Designing a minibinder against an archaeal CARDB domain

A β-strand can offer a partner backbone hydrogen bonds, but one backbone looks much like another, so recognition also depends on the side chains around it. On this CARDB domain-containing protein from an Archaeoglobales archaeon, those were an awkward mixture of greasy groups and glutamates. A binder had to cover the first while accommodating the second.

The target sequence was: MQLVAEEIRLSNPSPEAGESIKVHVKIYNSGEALKNVWVFFYWVPELIFNNQQLKKYLNPEYEIHKEFFEEFNSNTQKTVTFDWTVKEGFKGLFVYAEIQGD

The starting minibinder, 86 residues long, was: QSEYYFDKNPDAVGLYEKKGKSKDKKLFVLVNKIEEDDYIVTSYEKDKDGVYVRWEQLMTEKEAKDFLKRRGYKPSKPDAEYILKQ

Modelled complex:
């Protein structure tokens, strides 16, 4: 799977905890056409540099939003927009994609 | 803040850069190998006020290389902050 969020833009790039912001994401498929794909968005209180941190933060507690694509054609781009009320300690966003059932 | 993102990441595989959306802004991508075919890719933006994280993603080597090429990123010139090569 070659699915990458190429652009992530916050309506306020330096938000305060408790502030509601919009998150705009451009997702590109540079591989073969995909079906039944989930893209998950997590917030993190520290940047991820290893598998231990990855396992710690890729869980429902840190999930902001998820988006389902029934179809995602090759060499196409899709835009996702969602609202998020910023959590205390917010440091960064982490994006994870998977095919449903994997 | 800038010291944290570049100088204190000893597991960094490579640093890449391109011009930002305005002349005062520059974009960086750090590619950090965490397993055989798993890389944490971290996007930064630098402006006159500092260096800010934009996002992180898990990518395979192929995804990261394709992304860097498609988005026009070039290797950052070697300096004291760049300690790993591929």
């Amino acid at each position: 799977m070659q699915l990458v969020a190429e652009e992530i833009r916050l309506s306020n790039p330096s938000p305060e905890a408790g502030e509601s912001i919009k998150v705009h994401v451009k997702i590109y498929n540079s591989g073969e056409a995909l079906k039944n794909v989930w893209v998950f968005f997590y917030w993190v209180p520290e940047l991820i540099f290893n598998n231990q941190q990855l396992k710690k933060y890729l869980n429902p507690e840190y999930e902001i939003h998820k988006e389902f694509f029934e179809e995602f054609n090759s060499n196409t781009q899709k835009t996702v927009t969602f609202d998020w009320t910023v959590k205390e300690g917010f440091k960064g966003l982490f994006v994870y994609a998977e095919i449903q059932g994997d | 803040q800038s010291e944290y993102y570049f100088d204190k990441n000893p597991d960094a595989v490579g640093l890449y850069e391109k011009k930002g959306k305005s002349k005062d802004k520059k974009l960086f991508v750090l590619v950090n190998k965490i397993e055989e075919d798993d890389y944490i890719v971290t996007s930064y933006e630098k402006d006159k006020d500092g260096v800010y994280v934009r996002w992180e993603q898990l990518m395979t080597e192929k995804e990261a290389k394709d992304f860097l090429k498609r988005r026009g990123y070039k290797p950052s010139k070697p300096d004291a902050e760049y300690i790993l090569k591929q």

All structures and binding outcomes here came from computation, not from experiment. At the start, the binder's strand containing residues 55 to 59 paired with the target's backbone at Leu93 and Val95, while a binder helix lay over the target's Gln2, Val4 and Glu6. In each round, a script made one change to the best design so far, called the working design.

Round 1. The predicted effect of Q57I on binding was strongly detrimental. The binder's Gln57 had rested against the target's Ala5 and Val95 and hydrogen-bonded to the Ala5 backbone. Isoleucine suits strands but has no polar side-chain group, so losing that bond was a plausible cause. The variant could not be placed on the target with confidence, and Gln57 stayed.

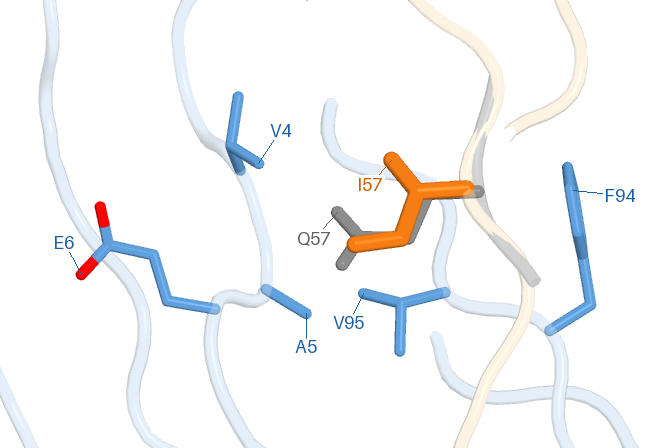
Q57I near the target's Ala5 and Val95, with the old side chain gray, the new one orange and target residues blue. Dashes in these pictures mark polar contacts in a single prediction; some don't hold up in repeat predictions, and the text doesn't count them.

Round 2. Q57L, compared with the working design, produced far looser predicted binding. Leucine branches farther from the backbone than isoleucine, yet it also gave no reliable pose and was dropped. The two results together suggested that the glutamine's amide mattered more than the shape of its replacement.

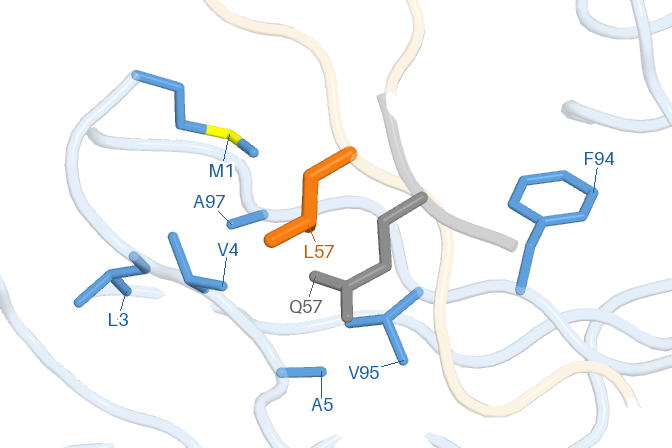
Q57L among the target's Val4, Ala5 and Val95.

Round 3. Modelling D66L suggested essentially unchanged binding. Asp66, on the binder's helix, had only grazed the target's Gln2 and Ser30. Leucine settled against Ser30, while the binder's Lys62 lost its packing on Gln2 and its Glu63 switched backbone partners. A greasy group probably had little to gain beside a small polar residue, and Asp66 was retained.

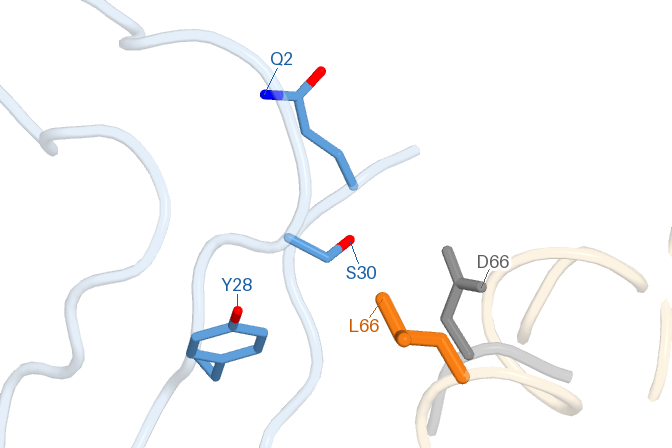
D66L beside the target's Gln2, Tyr28 and Ser30.

Round 4. Relative to the working design, E56K made a much poorer predicted binder, with no dependable pose. The binder's Glu56 had lain against the target's Leu47, Ile48 and Phe94, hydrogen-bonded to the Ile48 backbone, and paired its own backbone with Leu93 and Val95. A longer, positively charged side chain may have fitted this largely nonpolar spot badly. The change was discarded.

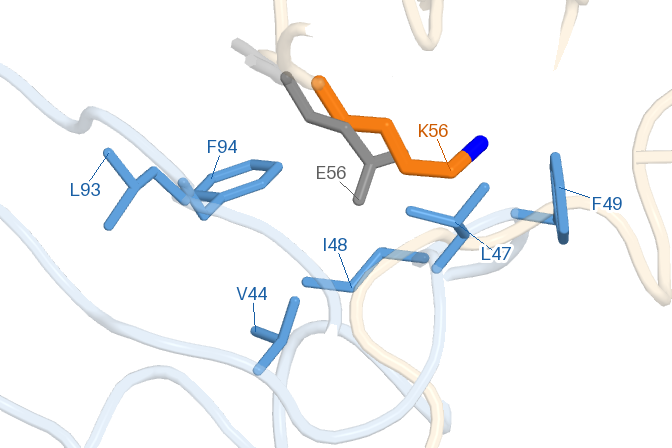
E56K laid onto the earlier design's pose, near the target's Leu47, Ile48 and Phe94.

Round 5. L58Y had a severely detrimental effect on computed binding. The binder's Leu58 had nestled against the target's Leu54 and Phe94. Tyrosine brought a rigid ring and a hydroxyl to this oily patch, and either might have been hard to accommodate. The model found no convincing placement, and leucine remained.

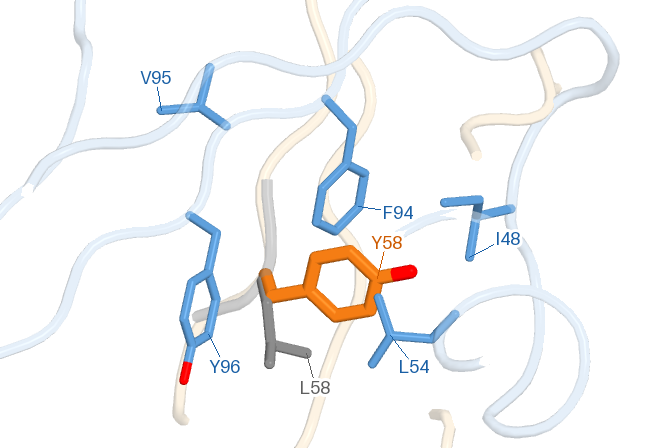
L58Y laid onto the earlier design's pose, near the target's Leu54, Phe94 and Tyr96.

Round 6. Compared with the working design, Y4I produced about equivalent predicted binding. Tyr4, in a binder loop, had barely reached the target's Phe49, and isoleucine made no lasting contact. Elsewhere, the salt bridge from the binder's Arg71 to the target's Glu7 disappeared without evident cost. The change was not adopted.

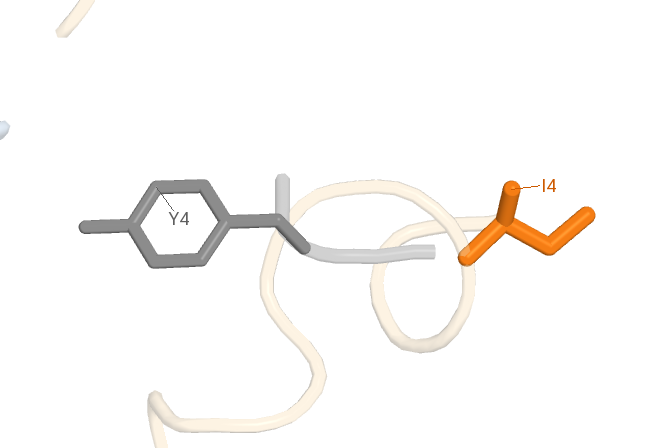
Y4I with the old binder laid onto the new pose and no target residue close enough to draw.

Round 7. Modelling L58F suggested much poorer binding, and it was set aside. Phenylalanine lacks tyrosine's hydroxyl, but it too left the pose uncertain. The hydroxyl therefore could not be the whole explanation for round 5, and an aromatic ring seemed a poor match for the space by the target's Leu54 and Phe94.

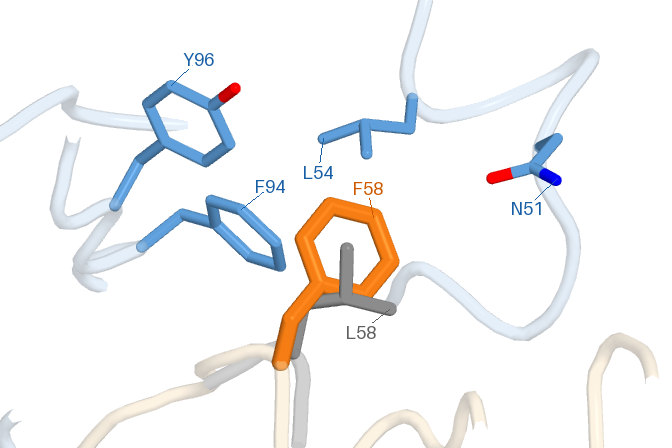
L58F beside the target's Leu54, Phe94 and Tyr96.

Round 8. Relative to the working design, L58A made a far poorer binder in the prediction, again without a trustworthy pose. A methyl group was probably too short to replace leucine's packing on the target's Leu54 and Phe94. With both larger and smaller residues disfavored, this position appeared to need a close fit, and Leu58 stayed.

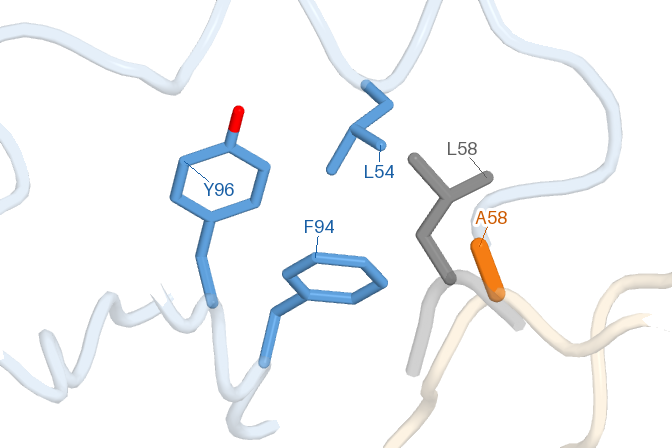
L58A facing the target's Leu54, Phe94 and Tyr96.

Round 9. The predicted effect of Y4L was roughly neutral. Like isoleucine, leucine gave up the tyrosine's faint touch on the target's Phe49 and found no steady partner. The binder's position 4 seemed too peripheral to matter much, and it remained tyrosine.

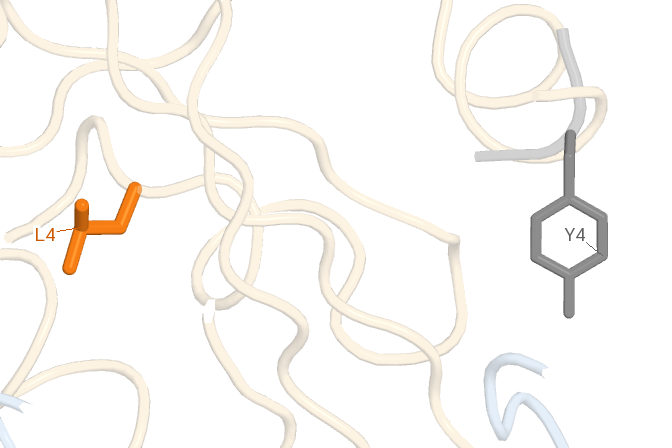
Y4L with the old binder laid onto the new pose, without any target residue in drawing range.

Round 10. F67Y, set against the working design, produced much the same computed binding. Both rings reached from the binder's helix to the target's Val4 and Glu6. The added hydroxyl made no new bond to the target, which may explain the indifference. Phe67 was kept.

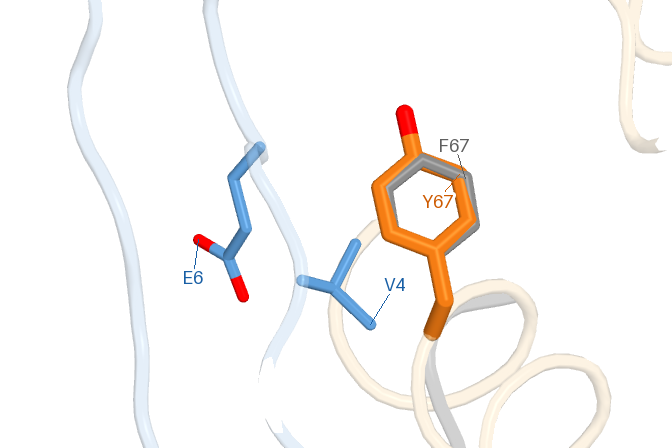
F67Y against the target's Val4 and Glu6.

Round 11. Modelling R70E suggested poorer binding. The binder's Arg70 had formed a salt bridge with the target's Glu6 and leaned on its Tyr28. Glutamate could not make that bridge and would be expected to repel Glu6. No reliable pose emerged, and the arginine stayed.

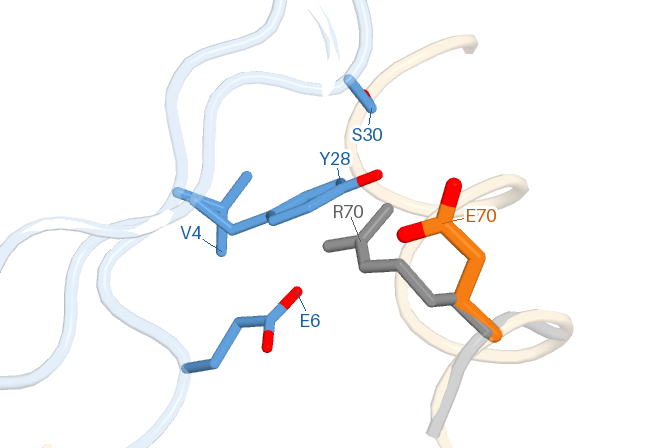
R70E laid onto the earlier design's pose, near the target's Glu6 and Tyr28.

Round 12. Relative to the working design, W55M made a better predicted binder. The binder's Trp55 had touched only the target's Ile8, whereas methionine reached Ala5, Ile8 and Val95. Next door, the binder's Arg54 gained contacts with the target's Ile8 and Pro13, although the binder's Gln57, Leu58 and Lys62 each lost some packing. The flexible side chain probably settled between the target's strands more easily than the bulky indole. This variant became the working design.

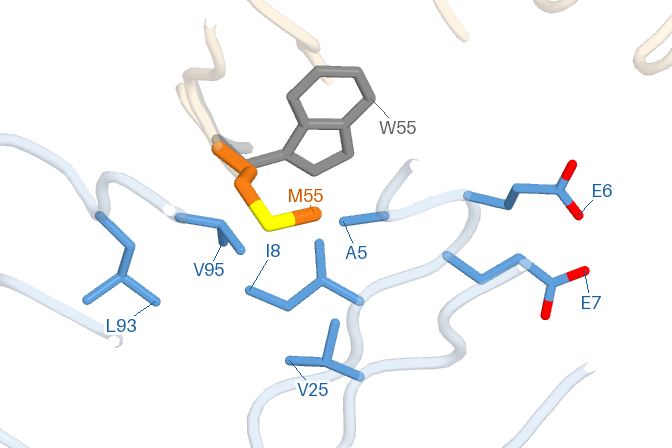
W55M among the target's Ala5, Ile8 and Val95.

Round 13. The effect of M59G on predicted binding was strongly detrimental. The binder's Met59 had covered the target's Val4, while glycine only brushed Met1. The pose shifted, and new contacts, including a salt bridge from the binder's Lys21 to the target's Glu7, did not compensate. Glycine likely both removed useful packing and loosened the binder's strand. Met59 was retained.

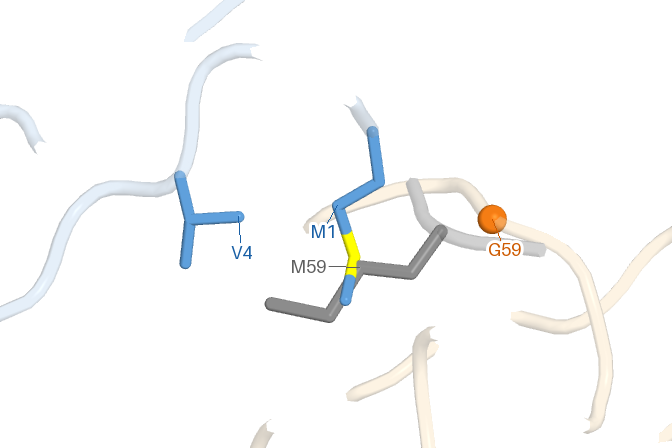
M59G near the target's Met1 and Val4.

Round 14. R70I, compared with the working design, produced far looser modelled binding. Isoleucine lost the arginine's contacts with the target's Glu6 and Tyr28 and scarcely reached Ser30. The binder shifted, and its Phe67 also lost contact with Glu6. Since even an uncharged replacement did badly, arginine's reach and salt bridge seemed valuable in themselves, and it stayed.

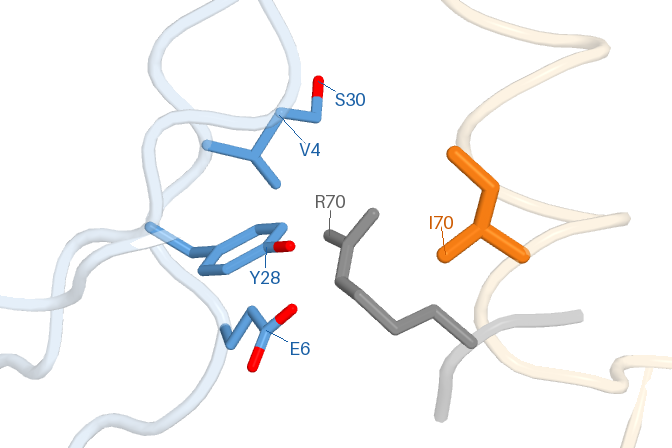
R70I beside the target's Glu6, Tyr28 and Ser30.

Round 15. Modelling E56R suggested much poorer binding, so it was dropped. As with lysine, the complex had no well-supported pose. This strengthened the inference that long, positive side chains did not suit the space by the target's Leu47, Ile48 and Phe94, though size and charge could not be separated.

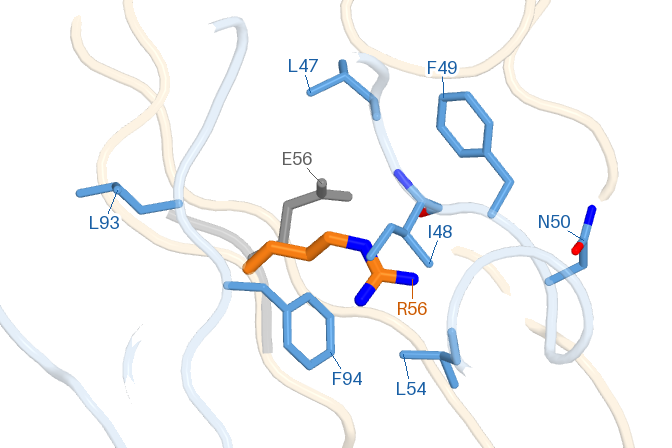
E56R laid onto the earlier design's pose, near the target's Leu47, Ile48 and Phe94.

Round 16. Relative to the working design, E56Q made a better predicted binder. Glutamine preserved all of glutamate's contacts, including the hydrogen bond to the target's Ile48 backbone. The binder's Ile40 also gained the target's Phe49, and its Met55 reached Glu6 and Glu7. The unchanged contacts at position 56 did not explain the gain, but a neutral amide of the same shape should cost less to bury among nonpolar groups. Gln56 joined Met55 in the working design.

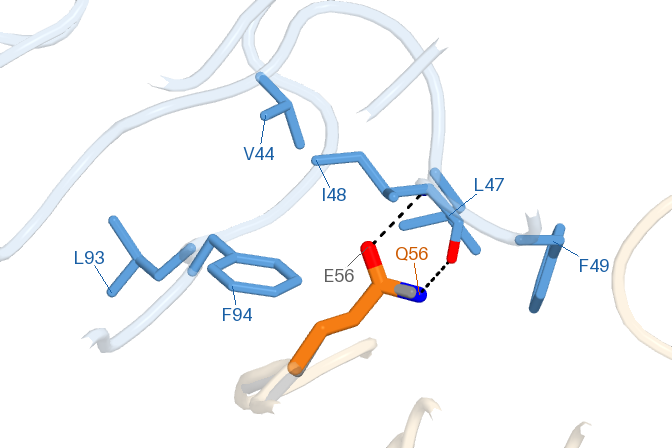
E56Q among the target's Leu47, Ile48 and Phe94.

Round 17. The predicted effect of M55Y was favorable. Methionine had lain along the target's Ala5 through Ile8. Tyrosine gave up Ala5, packed against Glu7, Ile8 and Leu93, and hydrogen-bonded to the Glu6 backbone, while the binder's Val53 moved from the target's Leu47 to Leu10 and Pro13. An aromatic residue evidently could fit here, and tyrosine may have surpassed both tryptophan and methionine by combining packing with a well-placed hydroxyl. The change was kept.

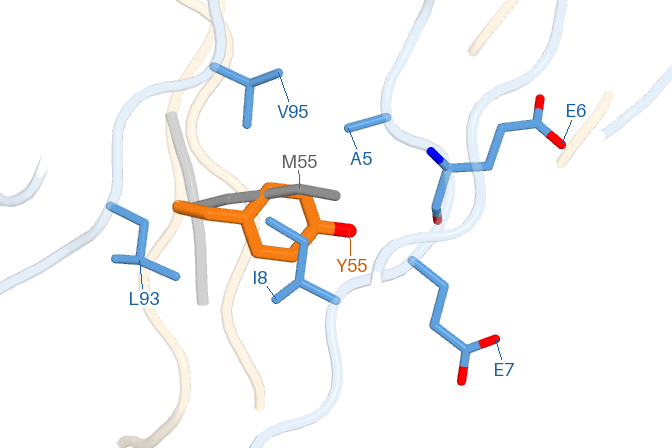
M55Y beside the target's Glu6, Glu7, Ile8 and Leu93.

The best design overall carried W55Y and E56Q. It had a confidently modelled interface and was predicted to bind far better than the starting design.

Its sequence was: QSEYYFDKNPDAVGLYEKKGKSKDKKLFVLVNKIEEDDYIVTSYEKDKDGVYVRYQQLMTEKEAKDFLKRRGYKPSKPDAEYILKQ

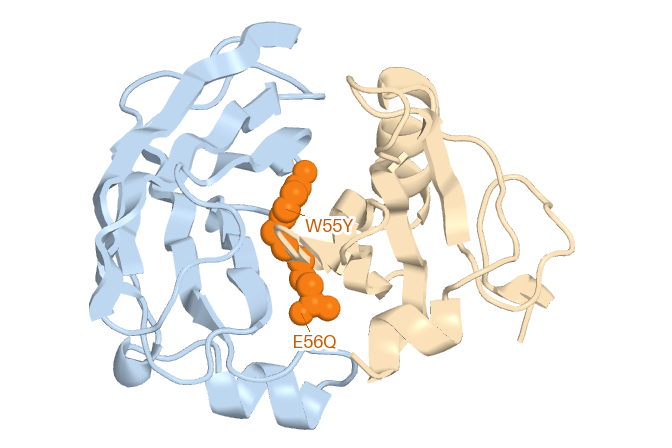
The final complex, with the target pale blue, the binder pale orange and the side chains that differ from the start as orange spheres.

For this target, the predictions favor a binder strand paired with the backbone of Leu93 and Val95, with closely matched side chains at binder positions 55 to 59. They favor tyrosine at 55 and glutamine at 56 and 57, each uncharged and able to pack while hydrogen-bonding to the target's backbone. They also favor leucine at 58 against the target's Leu54 and Phe94, and methionine at 59 over its Val4. On the binder's helix, they favor arginine at 70 to meet the target's Glu6, and accept either phenylalanine or tyrosine at 67.

The substitutions tried at binder positions 4 and 66 made little predicted difference. The predictions disfavor long positive side chains at 56, branched hydrocarbons at 57, aromatic rings or alanine at 58, glycine at 59, and giving up the salt bridge at 70.